The target is UPF0102 protein Spith_1087 from Spirochaetaceae: MNRRAQGARGEEQAVSYLLAEGYRILERNFTGSAGEVDIIAVRGRTLVFVEVKSWKGFGMSDLEYALSPRKKERIVRTAREFLLRGGFDEERFDIRFDVVFIGRSGEVRHIPAAFDGTEDGTDCSGD

The starting binder is a nanobody, numbered sequentially along its chain: DVQLQASGGGSVQAGGSLRLSCVASQNSISNYVLGWYRQVPGSQRERVALIVDDLTTYAGSVEGRFTISRDNAKNSIYLQMNNLKPEDSAVYYCRALSRYDYWGQGTQVTVSS

Predicted structure:
């Protein structure tokens, strides 16, 4: 099995889906100091950080299983790095973290706002 | 397929101006995310400016001094660089991204004090 070819095919399908839904692609496979984001896209004033996953199941239980708290934190930190480097002002854009599941035959399931990317500093309690 | 040809680089003293151009051929770039990036040897390529539809964004180090623009009729992207500083010296690359990722060959900008 060629996992690299399979992953590339899934990402290409996610890109095709996002383009068809009116998004523009700002980056693919953006690497920061904390991790990597598969696709960064924009539509209107919404800036979206997308994780692409293989999908064999259904529903939000698959989402919780597919994204650990550590993975979510790395995505959020990498997204903040992208925003800072690129001059994207969070007051001008709504920031959203999505997951796109790709099935074996190219089926696409897009979960908008799959997780909350920001925590209020008071909510973090210094942790 | 898109082919990008960058030009307009050169040597200039600090405080000077340059205008970079990037001409696309083969296909229209009207629906692409367009950008200028720069790279100094030994460093990562860094984003300088992006334009998507009517939205433009700039790296903090160049905001207020650089302006990205596009001319869809000429299938071209521009970077007007004013008040240049020695730290702006780099190879500048234009980029067009949509389904596929296309890069120009680069044009050298050298700013001397």
């Amino acid at each position: 099995m060629n996992r690299r070819a399979q992953g590339a095919r899934g990402e290409e399908q996610a890109v095709s889906y996002l383009l068809a839904e009116g998004y523009r692609i700002l980056e693919r496979n953006f690497t920061g100091s904390a991790g990597e984001v598969d696709i960064i896209a924009v539509r209107g004033r919404t800036l979206v950080f997308v994780e692409v996953k293989s999908w064999k199941g259904f529903g939000m239980s698959d989402l919780e299983y597919a994204l650990s708290p550590r993975k979510k934190e790395r995505i959020v930190r990498t997204a903040r790095e992208f925003l800072l480097r690129g001059g994207f002002d969070e007051e001008r854009f709504d920031i959203r973290f999505d997951v796109v599941f790709i099935g074996r035959s190219g089926e696409v399931r897009h979960i908008p706002a799959a997780f909350d990317g920001t925590e209020d500093g008071t909510d973090c309690s210094g942790d | 397929d898109v082919q990008l040809q960058a030009s307009g680089g050169g040597s200039v003293q600090a405080g000077g101006s340059l205008r970079l151009s990037c001409v696309a051929s083969q296909n229209s770039i009207s629906n692409y995310v367009l950008g200028w990036y720069r790279q100094v040897p030994g460093s990562q390529r860094e984003r300088v400016a992006l334009i998507v539809d009517d939205l433009t964004t700039y790296a903090g180090s160049v905001e207020g001094r650089f302006t990205i623009s596009r001319d869809n009729a000429k299938n071209s992207i521009y970077l007007q660089m004013n008040n240049l500083k020695p730290e702006d010296s780099a190879v500048y690359y234009c980029r067009a991204l949509s389904r596929y990722d296309y890069w120009g060959q680069g044009t050298q900008v050298t700013v001397s004090s």

The site spans the target's strand residues Arg24 to Arg28, a helix bearing Glu12, Val15, Ser16 and Leu19, and a patch containing Phe82, Phe88 and Phe93. Every structure and binding outcome here is a prediction from modeled complexes, not a measurement. Each round mutates the best binder so far, called the reference.

## Round 1: S98R

Is S98R, in CDR3, bad news for binding?

Result: Yes, predicted binding suffers. The binder's Ser98 only grazes target Val15, Leu19 and Ile25. Arginine rests against Leu19, but these hydrophobic neighbors may suit its charge poorly.

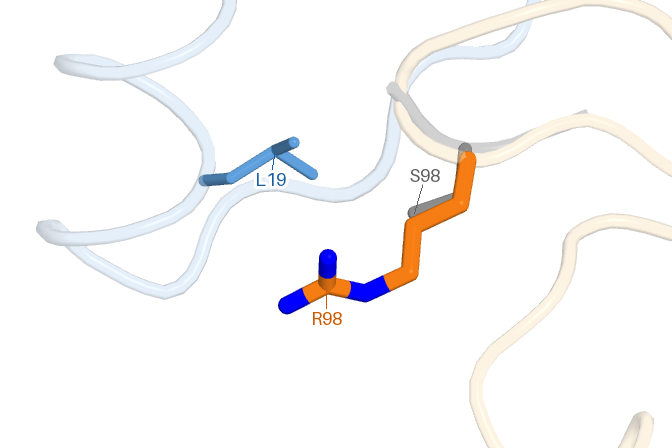
S98R beside target Leu19, with the old side chain gray, the new one orange and target residues blue. The close-ups each come from a single predicted structure, whose polar contacts are dashed; some don't hold up in repeat predictions, and the text doesn't count them.

## Round 2: L97Y

Which binds more tightly, the CDR3 variant L97Y or the reference?

Result: The reference, by a large predicted margin. Tyrosine keeps leucine's contacts with target Ile25 and Leu26. However, binder Arg95 loses its salt bridge to target Glu27, and binder Arg47 leaves target Phe82. The ring may push the interface out of position.

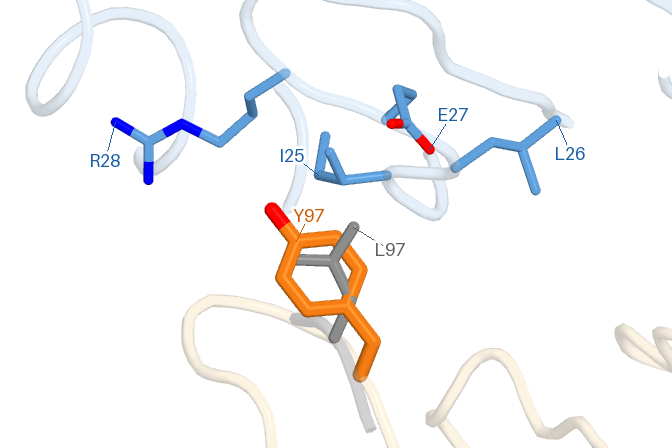
L97Y with target Ile25 through Arg28.

## Round 3: D53Y

Does D53Y, in CDR2, impair binding?

Result: Yes, predicted binding is severely impaired. The binder's Asp53 forms a salt bridge with target Arg24, which neutral tyrosine cannot do. The variant has no reliable placement, so its contacts are unknown.

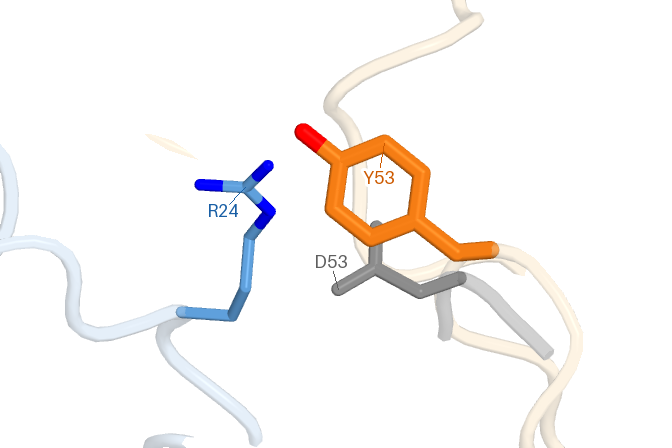
D53Y, overlaid on the reference pose, with target Arg24.

## Round 4: L50A

How does the CDR2 variant L50A bind compared with the reference?

Result: Far more weakly, the model predicts. The binder's Leu50 lies against target Phe88. The variant's position is uncertain, but alanine is probably too short to preserve that hydrophobic contact.

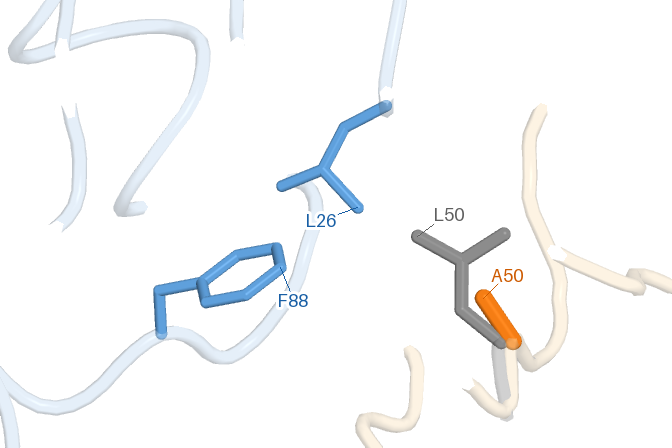
L50A, overlaid on the reference pose, with target Leu26 and Phe88.

## Round 5: L97F

Is binding better after L97F, or not?

Result: Not; predicted binding is much worse. Leucine fits against target Ile25 and Leu26, whereas phenylalanine yields no dependable complex. Since phenylalanine lacks tyrosine's hydroxyl, the ring itself is the likely problem in both variants.

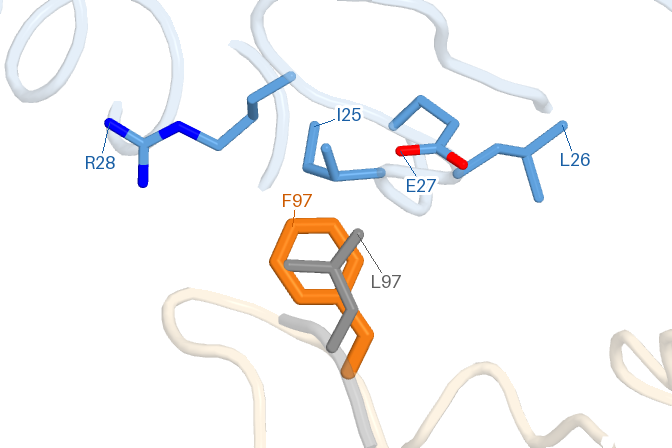
L97F with target Ile25 through Arg28.

## Round 6: V33H

Is the CDR1 variant V33H a worse binder than the reference?

Result: Yes, it is predicted to be far worse. The binder's Val33 touches target Arg24 and Leu26. Histidine may be too large and polar here, though the variant cannot be placed well enough to tell.

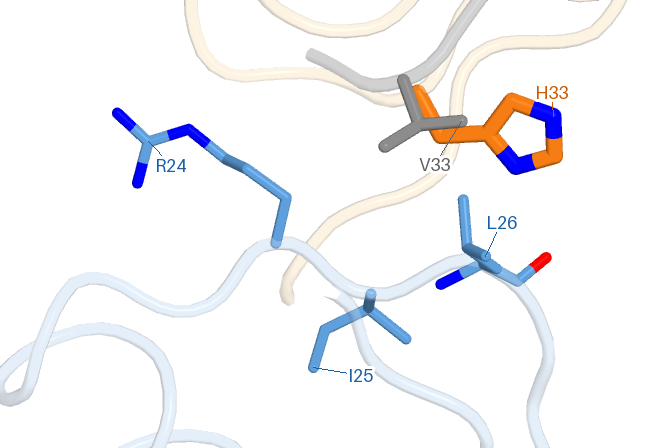
V33H with target Arg24, Ile25 and Leu26.

## Round 7: R99L

Is R99L, in CDR3, bad news for binding?

Result: No, good news: predicted binding rises. The binder's Arg99 hydrogen-bonds to target Ser16 and touches Leu19. Leucine gives these up but nestles against target Glu12, Val15 and Ser16, keeping the backbone hydrogen bond to Arg28. Covering this helix with a nonpolar side chain seems worth more than the lost bond. R99L joins the reference.

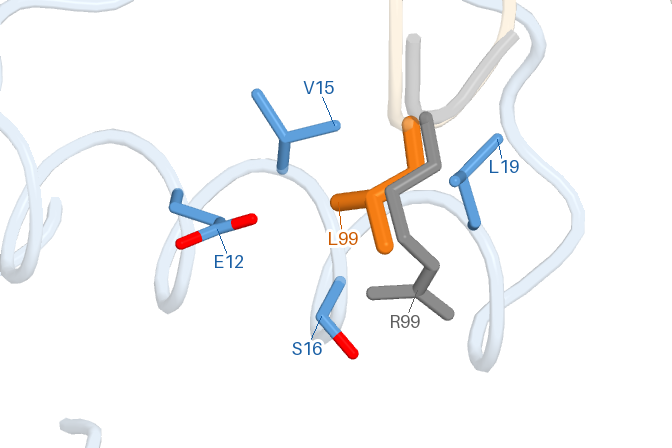
R99L with target Glu12, Val15, Ser16 and Leu19.

## Round 8: T57Y

Which binds more tightly, the CDR2 variant T57Y or the reference?

Result: The T57Y variant, by prediction. The binder's Thr57 touches target Phe88 and hydrogen-bonds to the backbone of Gly86. Tyrosine drops that bond but reaches both Phe88 and Phe93, the latter previously contacted by binder Leu55. Clustering aromatic rings plausibly explains the gain. T57Y is kept.

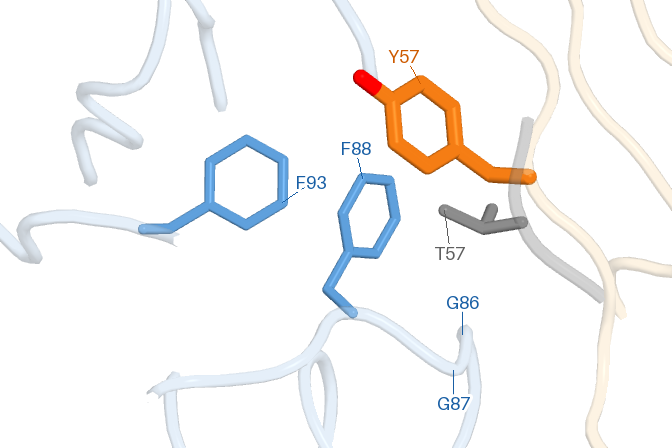
T57Y with target Gly86, Gly87, Phe88 and Phe93.

## Round 9: Y58N, L97I, D101V

Do Y58N in CDR2 and L97I and D101V in CDR3 together impair binding?

Result: No, they improve predicted binding. Where binder Tyr58 only brushes target Gly86 and Gly87, Asn58 makes a backbone-to-backbone hydrogen bond with Gly87. Binder Ile97 retains leucine's contacts with target Ile25, Glu27 and Arg28 but releases Leu26, whose backbone now bonds to binder Arg95. Binder Val101 meets target Arg28, whereas aspartate had no steady partner. All three carry forward, and none can be credited alone.

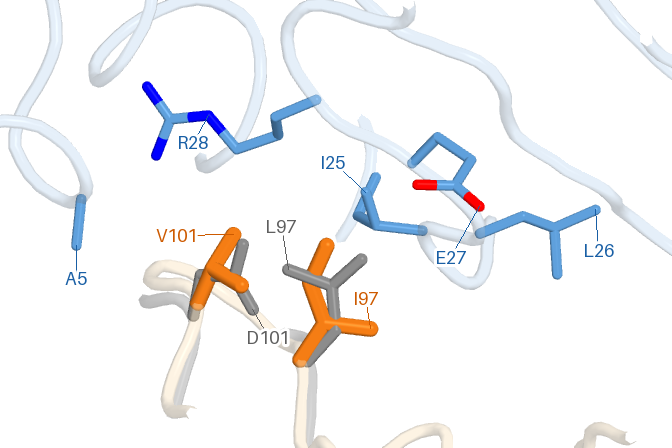
L97I and D101V with target Ala5 and Ile25 through Arg28.

## Round 10: L50F

How does the L50F variant bind compared with the reference?

Result: More weakly, according to the model. Phenylalanine keeps leucine's contact with target Phe88 and adds Leu26. Yet binder Arg47 leaves Phe88 and pairs with target Glu27, while binder Tyr57 loses target Gly87. With alanine also disfavored, leucine looks well sized for this space.

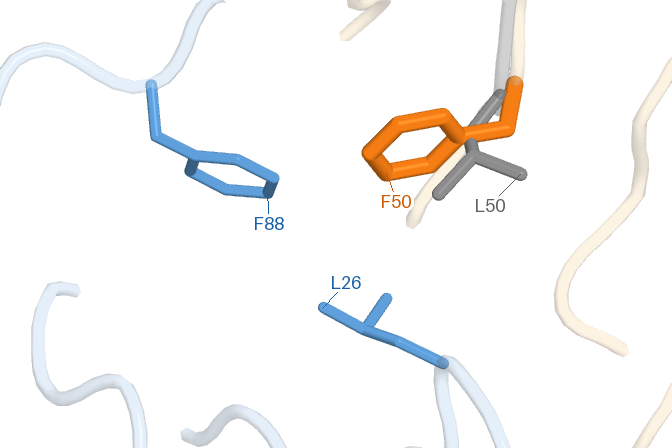
L50F with target Leu26 and Phe88.

## Round 11: Y57N

Is binding better after Y57N, or not?

Result: Not; predicted binding is worse. Like the original threonine, asparagine touches target Phe88 and bonds to the Gly86 backbone, but it loses tyrosine's contacts with Gly87 and Phe93. Again, aromatic reach appears to outweigh that hydrogen bond.

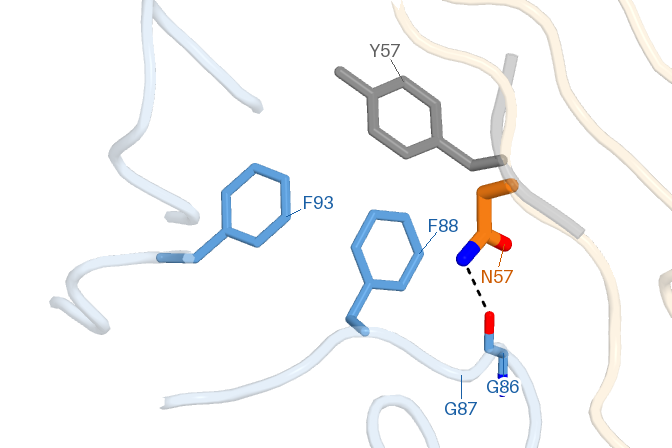
Y57N with target Gly86, Gly87, Phe88 and Phe93.

## Round 12: L50R, I97F, L99S

Is the variant combining L50R, I97F and L99S a worse binder than the reference?

Result: Yes, far worse in the prediction, with no trustworthy binding position. The mutations replace the binder's nonpolar contacts with target Phe88, the Ile25 strand and the Val15 helix, respectively. Phenylalanine at 97 was already harmful alone, but the blame here cannot be divided.

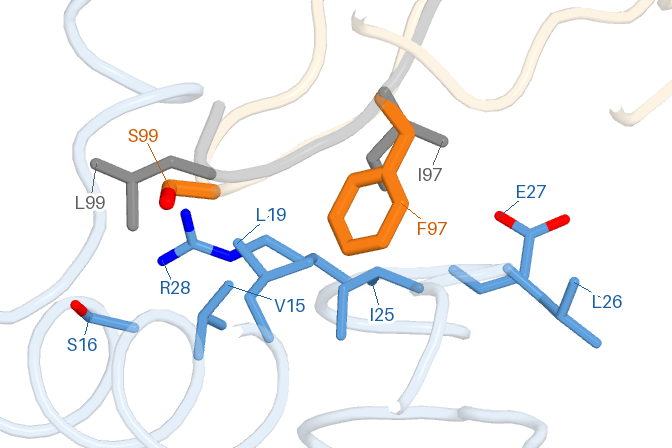
I97F and L99S, overlaid on the reference pose, with target Val15, Ser16, Leu19 and Ile25 through Arg28.

## Round 13: L50F, I97A, S98A

Are L50F, I97A and S98A together bad news for binding?

Result: Yes, predicted binding suffers greatly. Binder Phe50 again adds target Leu26, and Ala98 is as peripheral as serine. Binder Ala97 scarcely reaches target Ile25 and loses Glu27 and Arg28. That lost coverage may compound the cost of L50F, though neither alanine is tested alone.

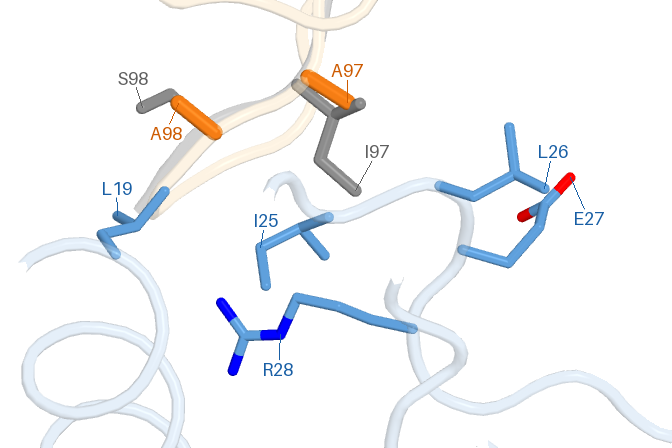
I97A and S98A with target Leu19 and Ile25 through Arg28.

## Round 14: A59Y

Which binds more tightly, the CDR2 variant A59Y or the reference?

Result: The reference is predicted to. The binder's Ala59 just skims target Arg85, while tyrosine covers Gly86, Gly87 and Phe88. Meanwhile, binder Gln44 and Arg47 lose hydrogen bonds to the backbones of target Thr31 and Gly86. The added bulk seems to disturb more than it contributes.

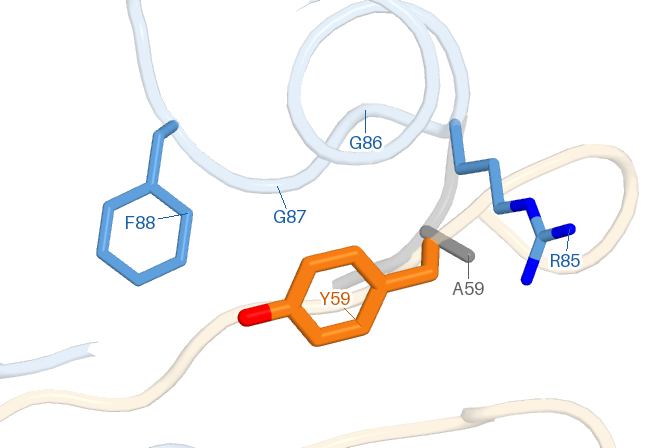
A59Y with target Arg85 through Phe88.

## Round 15: V52K

Does V52K, in CDR2, impair binding?

Result: Yes, predicted binding is badly impaired. The binder's Val52 sits against target Arg24. The variant's placement is unresolved, but lysine would bring a positive charge beside that arginine, so repulsion is plausible.

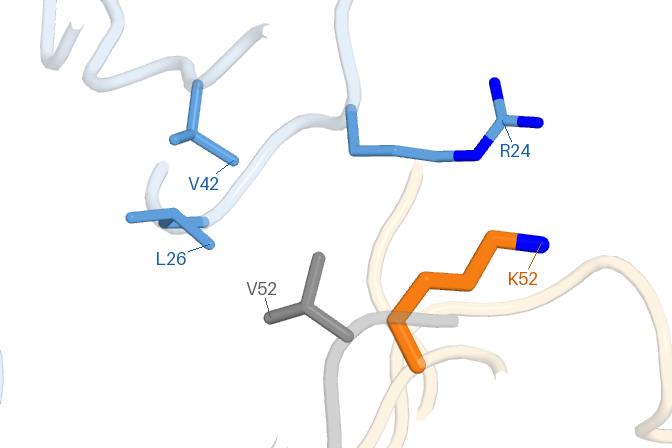
V52K, overlaid on the reference pose, with target Arg24, Leu26 and Val42.

## Round 16: Y57D, I97V, S98D

How does the variant with Y57D, I97V and S98D bind compared with the reference?

Result: It is expected to bind far more weakly. Binder Asp57 bonds to the backbones of target Gly87 and Phe88 but loses Phe93. Binder Val97 holds target Ile25 but no longer Glu27 or Arg28, and Asp98 stays marginal near target Val15 and Leu19. Reduced packing and charges beside hydrophobic residues could both contribute.

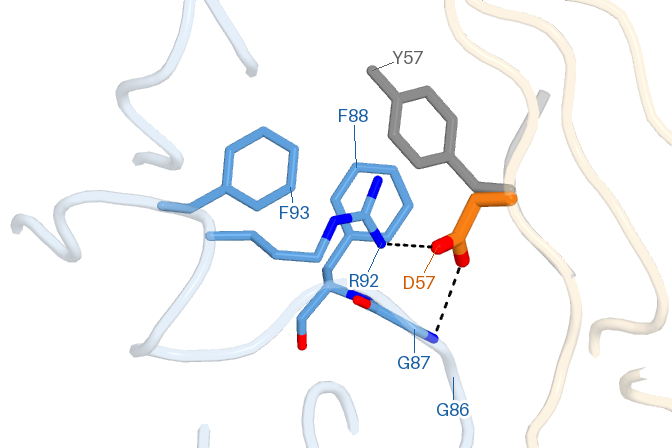
Y57D with target Gly86, Gly87, Phe88, Arg92 and Phe93.

## Round 17: D53A

Is binding better after D53A, or not?

Result: Not; predicted binding is worse. Alanine loses the salt bridge and hardly reaches target Arg24. Both alanine and tyrosine fall short here, suggesting that aspartate's charge matters.

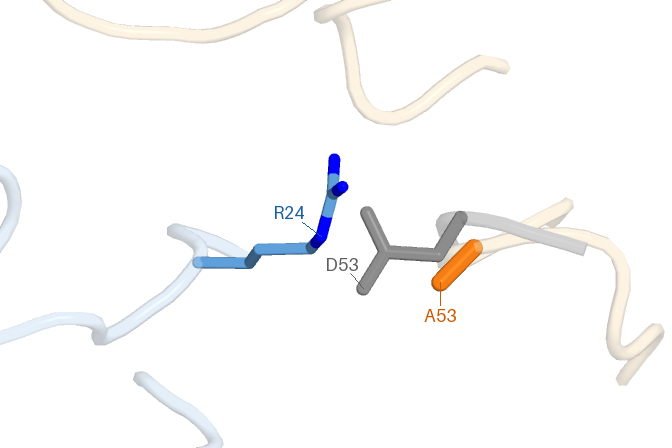
D53A with target Arg24.

## What the target wants

The best design comes from round 9. It carries T57Y, Y58N, L97I, R99L and D101V, and is predicted to bind far better than the start, with a confidently modeled interface.

Its sequence is: DVQLQASGGGSVQAGGSLRLSCVASQNSISNYVLGWYRQVPGSQRERVALIVDDLTYNAGSVEGRFTISRDNAKNSIYLQMNNLKPEDSAVYYCRAISLYVYWGQGTQVTVSS

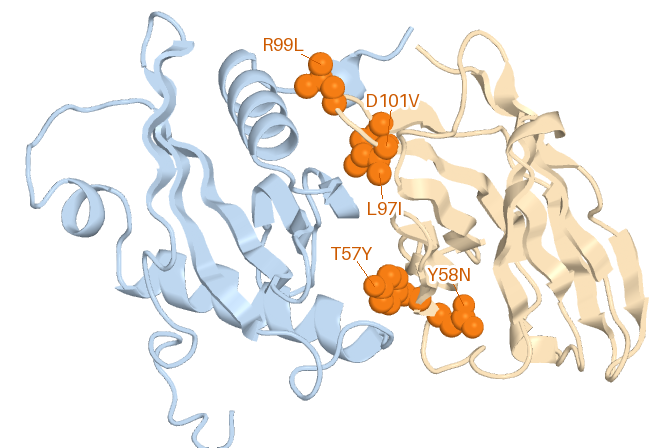
The final complex, with the target pale blue, the binder pale orange and the changed side chains as orange spheres.

At the target's Phe88 and Phe93 patch, the predictions favor a midsized hydrophobic leucine at binder position 50 and an aromatic tyrosine at 57. Around target Arg24, they favor small valines at binder positions 33 and 52, with a negative charge at 53.

Along the target's strand and helix, they favor branched nonpolar side chains: leucine or isoleucine at binder position 97, and leucine at 99. Binder Asn58 and Val101 are supported only in combination with Ile97. Binder Tyr37 and Arg95, facing target Glu27, and Arg47, against target Phe82 and Phe88, also support the modeled interface but are never varied.

The predictions disfavor rings at binder positions 33, 50, 59 and 97, positive charges at 52 and 98, shortening Leu50, and small polar residues at 57. An added contact often fails to pay when neighboring ones are lost.